# Binding around a loop tryptophan of NADH ubiquinone oxidoreductase

A tryptophan in a loop is the landmark of this site on NADH ubiquinone oxidoreductase from Rhodobacterales. Its indole ring offers both a broad nonpolar face and a hydrogen bond donor. We approach it with a 75-residue, three-helix minibinder.

Target sequence: MRVILPLLLSLAMSGPARPDPVPLDYDPPPLSAWSYVSDQVMGGVSEGGAAVDGDHLRLSGEVSTANRGGFIQTRVRLARRFPAGAAGLVIRVRGNGERYFVHLRTTGTVLPWQYYQAGFEAGTDWQVLRLPFTAFRPSGALLRAAPRPGTVTSVGFVAFGRDHRADLEAVWLGLYAEPDR

Starting binder: GDEIIEAVTLLLKIIRAEKLNEEPNPATEQQERYISTLERALKKFKKDPNDKKARRILEKAKTFYKLVLKVIADQ

Predicted complex (target, then binder):
Amino acid sequence: MRVILPLLLSLAMSGPARPDPVPLDYDPPPLSAWSYVSDQVMGGVSEGGAAVDGDHLRLSGEVSTANRGGFIQTRVRLARRFPAGAAGLVIRVRGNGERYFVHLRTTGTVLPWQYYQAGFEAGTDWQVLRLPFTAFRPSGALLRAAPRPGTVTSVGFVAFGRDHRADLEAVWLGLYAEPDR
Amino acid sequence: GDEIIEAVTLLLKIIRAEKLNEEPNPATEQQERYISTLERALKKFKKDPNDKKARRILEKAKTFYKLVLKVIADQ
Repeated sequence: MRVILPLLLSLAMSGPARPDPVPLDYDPPPLSAWSYVSDQVMGGVSEGGAAVDGDHLRLSGEVSTANRGGFIQTRVRLARRFPAGAAGLVIRVRGNGERYFVHLRTTGTVLPWQYYQAGFEAGTDWQVLRLPFTAFRPSGALLRAAPRPGTVTSVGFVAFGRDHRADLEAVWLGLYAEPDR
Repeated sequence: GDEIIEAVTLLLKIIRAEKLNEEPNPATEQQERYISTLERALKKFKKDPNDKKARRILEKAKTFYKLVLKVIADQ
């Protein structure tokens, strides 16, 4: 019976595979619609830029917390709201091993320091990441705990919060939903 | 006049009650700079209501105050 038990445990532990997230039919704005912004808009001294590089964006520069700053970013305003069934973003990224962020602004983020943020590590090889809306954290207590998909107004790729060299290659591919289970 | 001062004073109370990340970061620095900017503009405007720069800053803050109130009411 010991031989049958290992086999039965193997069959029991191999239960139905978790279904894959479902891609949604949502086209992000074109790469040309993304705009570079730095902390210089608020008196910071970070230097950098963003450009279209083939089928993706490149965000690069020197992030400095000097003069009470600490970011560079590239961002886009949405032309269409996210569908209510969206569970998160799909992004494709590589970089220099630093930690980067996606920022979301919403109809509720009316003040300049208000946003939702989710982080990711950008290694040297391309990777596709799913960022669920439940992984986004509000910048402060006046915001809802998580962004509502239908309220999102902009998406950004951001180097944020510390002195470092930024070199991020990134593209927002679209949205996904959880499978119907 | 008095409407602008009242709106901006109330906005400052709301902003100061907002808890951000406890560690300094660009958001906490942005908030602190904005508070300081409004306080300086209020002081200047109270001395000289015809100061165009102070008035512009305070009028924009009054617009933010109205939007913040709408967001709070919708939550």

All structures and binding outcomes here come from computation, and none has been measured.

At the start, the tryptophan, target W113, lies among binder residues including I15, E18, Q30, Q31 and Y34. The binder loop after helix 1 meets target A141 and L142, helix 2 reaches target M42, R68 and F160, and helix 3 lies against target G108, V110 and L111. Each design is made from, and compared with, the best one so far, which we call the current lead.

## 1. E29Q

In silico, E29Q should leave affinity for the target about unchanged. In helix 2, binder E29 forms a salt bridge with target R68. Glutamine gives up the charge but still rests against the arginine, so this salt bridge appears dispensable. The starting design remains the current lead.

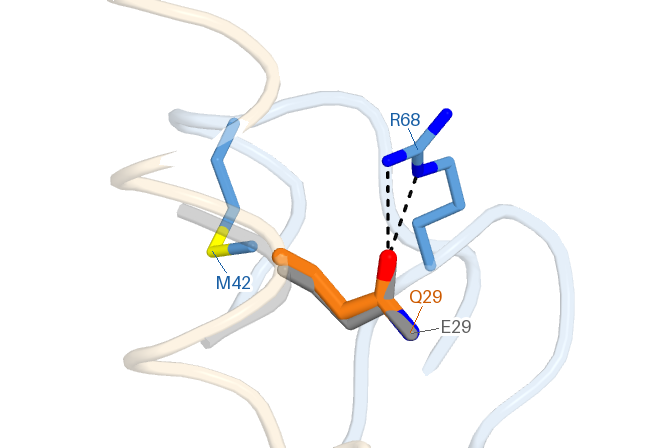
Binder mutation E29Q beside target M42 and R68, with the old side chain in gray, the new one in orange and target residues in blue. Here and below, any dashes link polar atoms that lie close in one sampled model; the description keeps to bonds found in a majority of the models.

## 2. I14Q, E18V and K19W

This triple variant is predicted to bind far less strongly. In the current lead, binder I14 and E18 touch target L142, E18 hydrogen bonds to target W113 and Q114, and the backbone of binder K19 pairs with that of target A141. The variant cannot be placed reliably on the target, so we can neither inspect its contacts nor blame one mutation. We discard it.

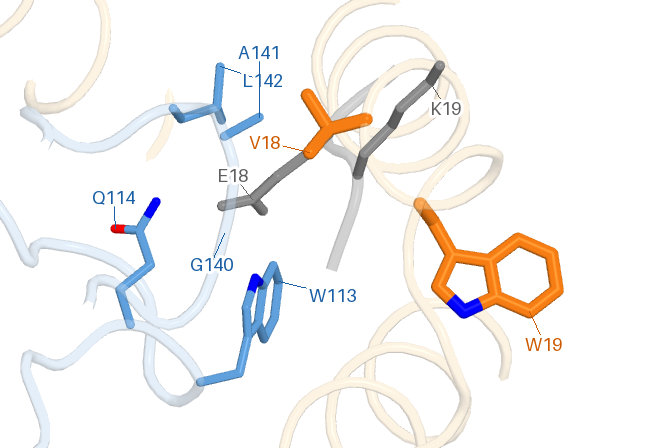
E18V and K19W, overlaid on the earlier design's pose, near target W113, Q114, A141 and L142.

## 3. L67F

With L67F on the binder, predicted affinity falls below that of the current lead. Binder L67, in helix 3, leans against target V110. A larger, rigid ring may fit poorly there, but this is a guess, since the variant has no trustworthy bound structure. Leucine stays.

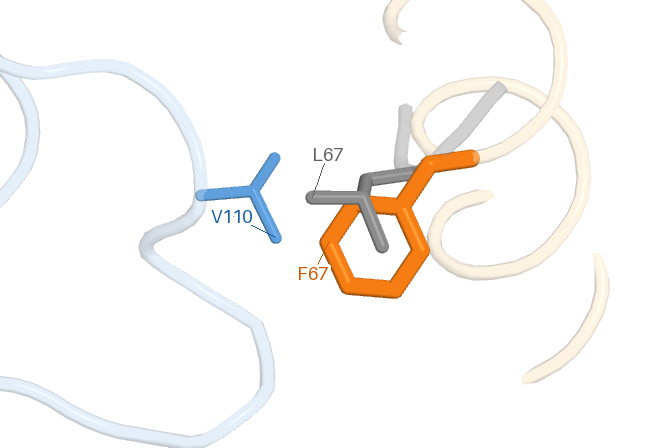
L67F next to target V110.

## 4. F64N

In silico, F64N should raise affinity for the target. The phenylalanine in helix 3 touches target L111, whereas the smaller, polar asparagine touches target V110. Elsewhere, binder I15 now reaches L111, and binder E18 gains a hydrogen bond to the backbone of target A141 while losing the one to target Q114. Binder L20 and Q30 let go of target W113 and P112, respectively.

Removing the ring may let the binder settle into a better position, with effects well beyond the mutated residue. This design becomes the current lead.

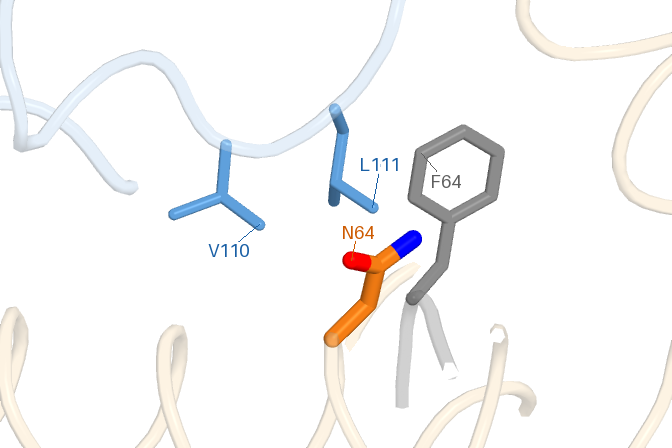
F64N with target V110 and L111.

## 5. I14L

The I14L variant probably binds about as strongly, according to the prediction. Binder I14, in helix 1, sits against target L142, which the new leucine only grazes. A snug fit here seems unnecessary, at least when the side chain stays hydrophobic. The mutation is not kept.

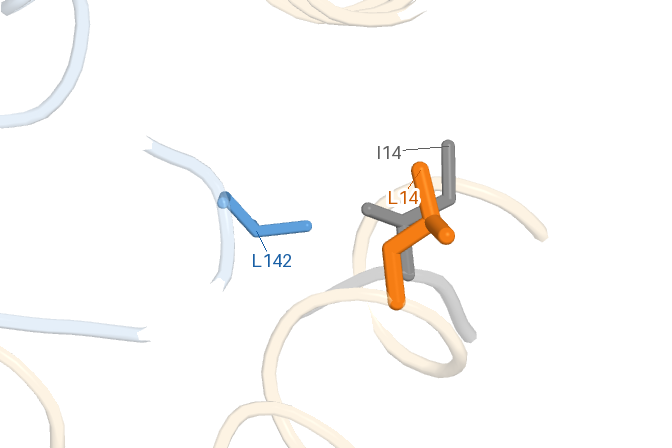
I14L beside target L142.

## 6. E18L, P26A and E29R

With these three mutations, computed affinity drops far below that of the current lead. Binder E18 hydrogen bonds to target W113 and to the backbone of target A141 and L142; leucine keeps only a nonpolar contact with L142. Binder P26 nestles among target M42, G69, G70, F71 and F160, of which alanine reaches only F160. Binder R29 replaces the salt bridge to target R68 with a like-charge contact.

The backbone bond between binder K19 and target A141 also disappears. Any of the mutations could contribute, and none is carried forward.

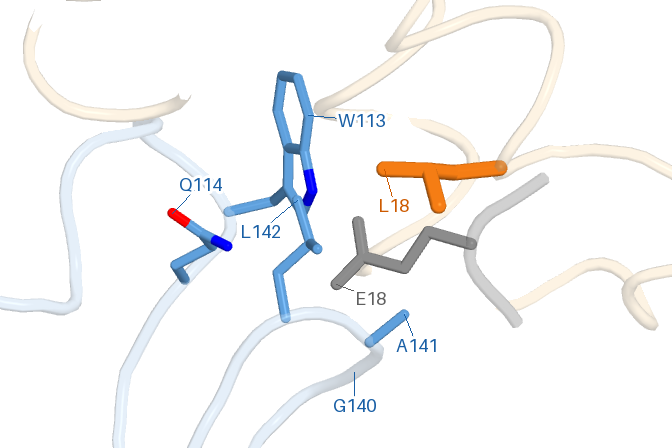
E18L among target W113, Q114, G140, A141 and L142.

## 7. E29M

In silico, E29M should make little difference to affinity. Methionine cannot form the salt bridge, but it lies along target M42 and R68 as the glutamate does, and binder I72 picks up target L142. Again the negative charge at position 29 looks optional. The current lead stands.

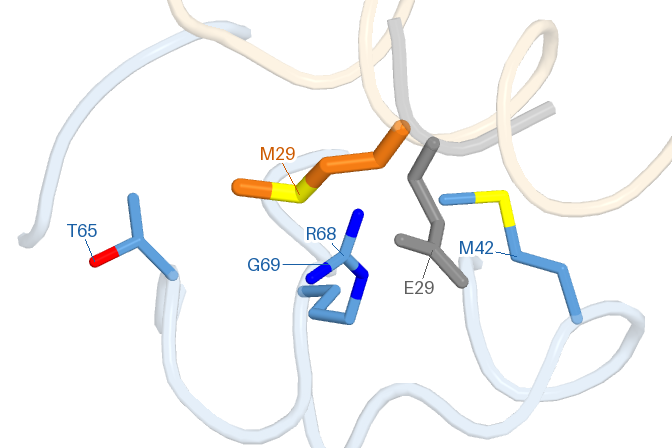
E29M near target M42, T65, R68 and G69.

## 8. E18V

The E18V variant is expected to bind far less strongly. Valine still touches target A141 and L142, but its side chain cannot hydrogen bond to their backbone or to target W113. Neighboring binder residues suffer too: K19 and N21 lose their backbone bonds to target A141 and S139.

This single mutation isolates position 18. The glutamate seems to anchor the binder loop against the target, a job that nonpolar contact cannot take over. We keep E18.

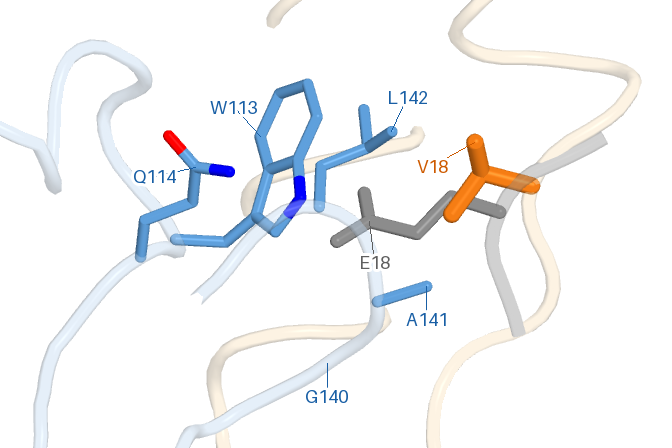
E18V with target W113, Q114, G140, A141 and L142.

## 9. Q31L

With Q31L on the binder, modelled affinity decreases. Both side chains touch target W113 from helix 2, but in the variant binder I15 loses target L111. The branched leucine may disturb the local packing, although the contacts explain this only partly. A more hydrophobic neighbor for a tryptophan is not automatically better, and Q31 stays.

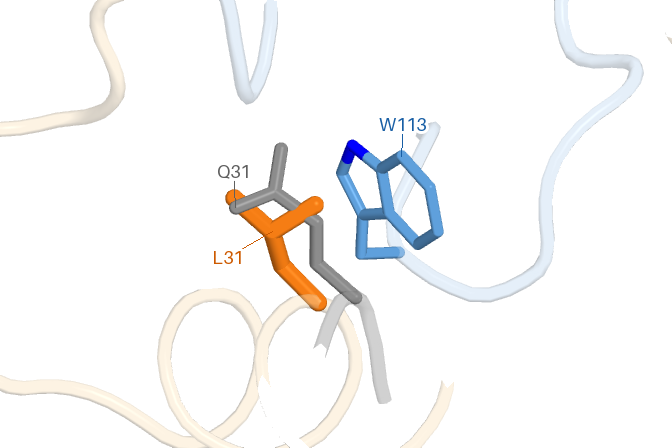
Q31L against target W113.

## 10. K19F, N21H and A27Y

In silico, this combination should lower affinity sharply. In helix 2, binder A27 touches only target Y115, while tyrosine also reaches target M42, F71 and W113 and hydrogen bonds to target Q73. In the binder loop, however, F19 and H21 make no lasting contact, so the backbone of target P138, S139 and A141 loses its bonds to these positions. Binder E18 also loses its bond to target L142.

The loop losses may outweigh the new contacts, or the bulky tyrosine may itself displace the binder. We set all three aside.

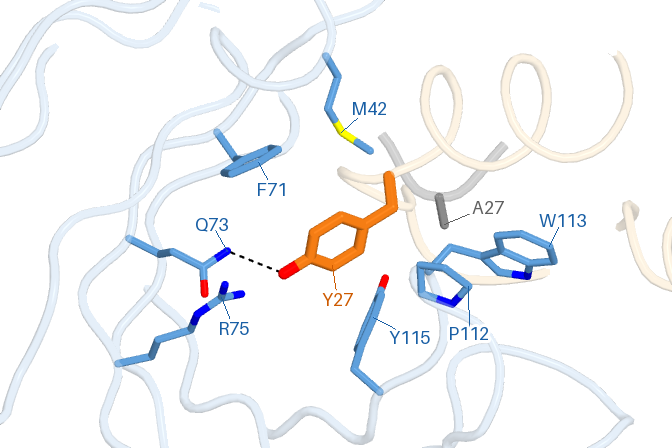
A27Y among target M42, F71, Q73, W113 and Y115.

## 11. N21E

The N21E variant is predicted to bind about as strongly as the current lead. Glutamate loses the asparagine's hydrogen bond to the backbone of target P138, yet retains the backbone pairing with target S139. The main chain of this binder loop residue may matter more than its side chain. N21 is retained.

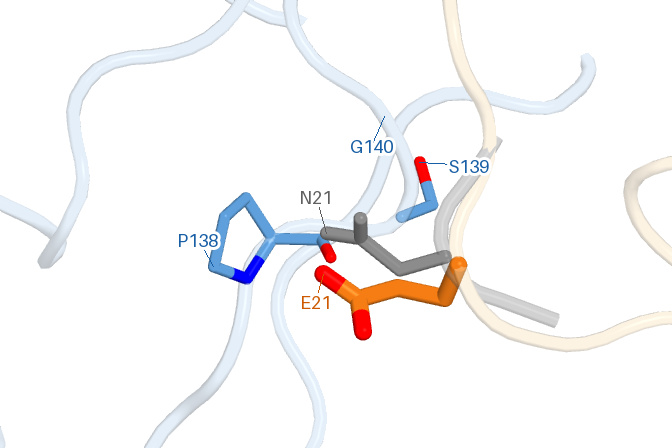
N21E alongside target P138, S139 and G140.

## 12. K19I

With K19I on the binder, predicted affinity falls steeply. Binder K19 meets target A141 through a backbone-to-backbone hydrogen bond, so its side chain might look free to change. Yet isoleucine holds no stable contact, and the adjacent binder E18 loses its bonds to the backbone of target A141 and L142.

Isoleucine branches at the beta carbon, which restricts backbone geometry and may disfavor the loop shape these bonds need. We keep the lysine.

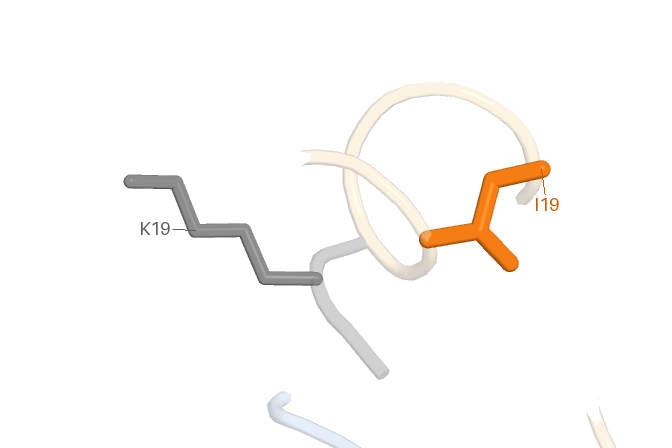
K19I, with no target residue near enough to be drawn.

## 13. E29Q

In silico, E29Q should not appreciably alter the affinity of the current lead, which now carries F64N. Glutamine loses the salt bridge and the contact with target M42 but remains beside target R68. The tolerance seen in design 1 thus holds in a second background, and E29 stays.

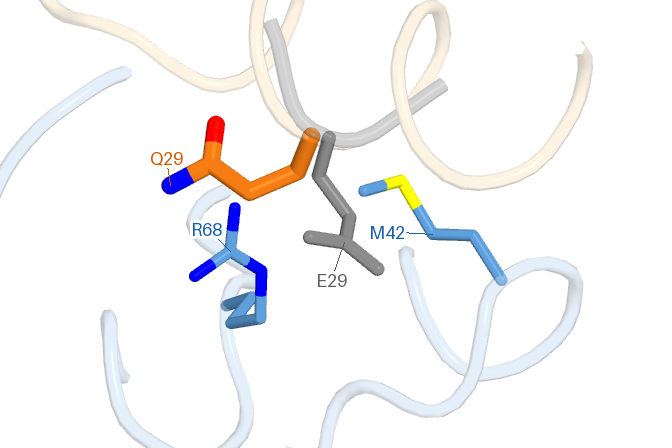
E29Q with target M42 and R68.

## 14. Q30M

The Q30M variant probably binds more strongly, by the prediction. Binder Q30, in helix 2, holds a polar amide between target M42 and W113. Methionine keeps those neighbors and also reaches target F71, while binder N25 gains contact with target F160.

A flexible, nonpolar side chain of similar length plausibly suits these hydrophobic surroundings, and it avoids the cost of stripping water from an amide. The current lead now carries F64N and Q30M.

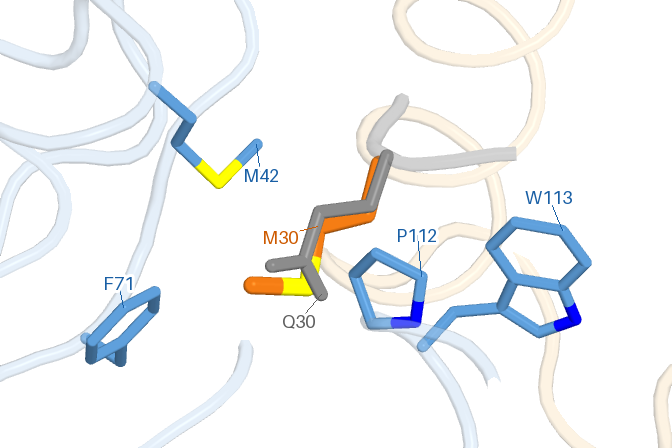
Q30M among target M42, F71, P112 and W113.

## 15. T37M, L67V and V71E

With these three mutations, computed affinity rises above that of the current lead. Binder position 37, in helix 2, has no persistent target contact before or after. In helix 3, V67 keeps target V110 and adds target G108, and E71 touches G108 as the valine did. Elsewhere, binder P24, N25 and I72 gain target F160, R68 and L142, respectively, while some contacts lapse, including binder A27 with target Y115.

A preference for a smaller residue at 67 would agree with design 3, but no mutation here is tested alone. All three enter the current lead.

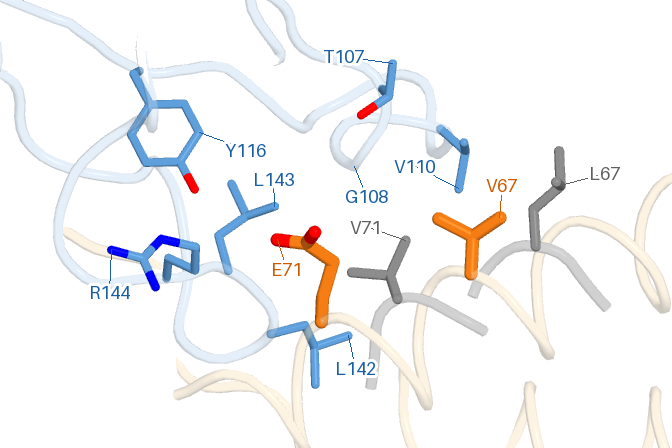
V71E and L67V near target T107, G108, V110, L142 and R144.

## 16. I15R, L20I and Q75F

In silico, these mutations should greatly lower affinity. In the current lead, binder I15 fits against target L111 and W113, binder L20 only brushes the target, and binder Q75 hydrogen bonds to the backbone of target A141 and L143. No dependable bound arrangement emerges for the variant. A charge in a nonpolar spot, beta branching in the loop and a lost amide are all possible causes. The current lead is unchanged.

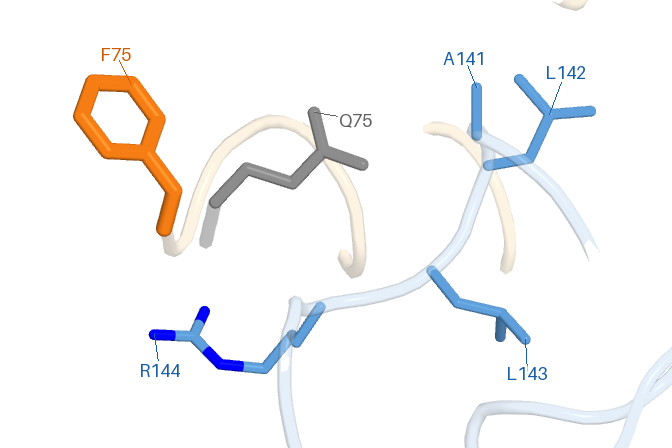
Q75F beside target A141, L142, L143 and R144.

## 17. E18W, M30Y and I72F

This variant is predicted to bind much less strongly. Binder W18 still lies against target G140, A141 and L142 but makes none of the glutamate's hydrogen bonds, and those of binder K19 and N21 vanish as well. Binder Y30 loses the methionine's contacts with target F71 and W113, while binder F72 keeps target L142. The loop damage resembles that of E18V, although the other mutations may contribute. None is kept.

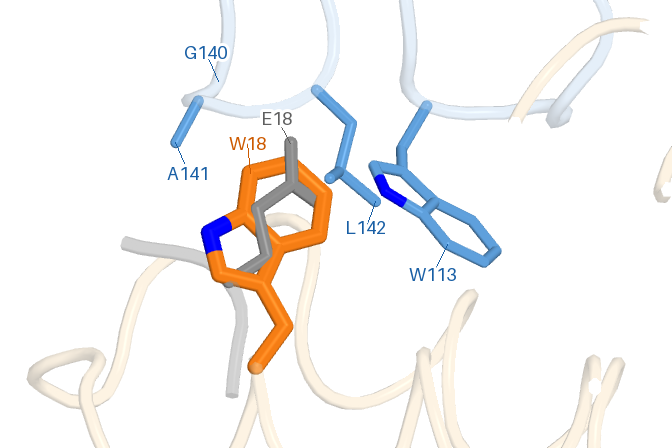
E18W with target W113, G140, A141 and L142.

## 18. I14S, N25S and Y34N

With these mutations, modelled affinity is far below that of the current lead. Beforehand, binder I14 touches target L142, binder N25 touches target R68, and binder Y34 covers target L111, P112 and W113. Smaller polar side chains would remove much of this packing, but the variant's placement is too uncertain to confirm that. We discard it.

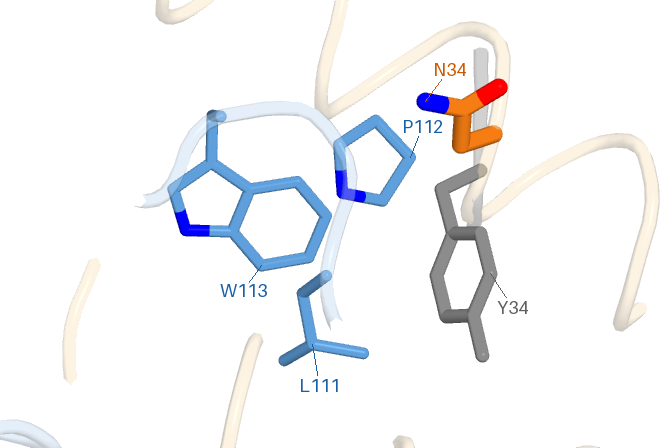
Y34N, overlaid on the earlier design's pose, near target L111, P112 and W113.

## What this target wants from a binder

The best overall is design 15, which carries Q30M, T37M, F64N, L67V and V71E and is predicted to bind far better than the start, with a confidently modelled interface.

Final binder: GDEIIEAVTLLLKIIRAEKLNEEPNPATEMQERYISMLERALKKFKKDPNDKKARRILEKAKTNYKVVLKEIADQ

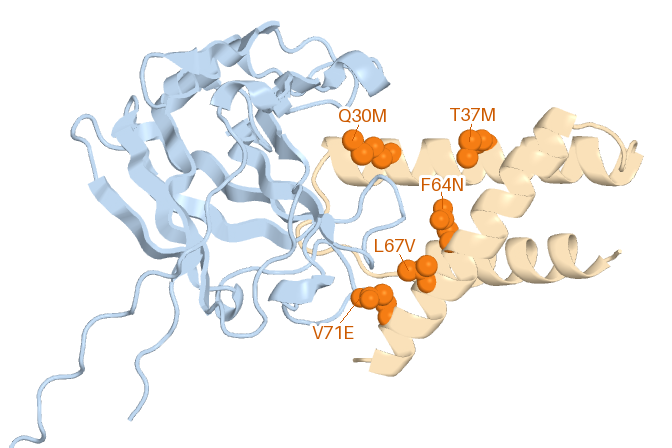
The final complex, with the target in pale blue, the binder in pale orange and side chains that differ from the start as orange spheres.

The predictions favor a binder loop that hydrogen bonds to the target backbone between S139 and L142. That means glutamate at binder position 18, which also engages target W113, and lysine rather than isoleucine at 19.

Around target W113, they favor methionine at binder position 30 and glutamine over leucine at 31. Binder I15, P26 and Y34 supply further packing in the model, though they are changed only in combinations. In helix 3, asparagine is preferred to phenylalanine at 64, and V67 and E71 are supported as a set with M37. Binder D74 forms salt bridges with target R144 and R148, but their value is untested.

Binder position 29 tolerates glutamine or methionine, 21 glutamate, and 14 leucine. The predictions argue against phenylalanine at 64 or 67 and, most strongly, against hydrophobic replacements at 18 and 19 that cost the loop its hydrogen bonds.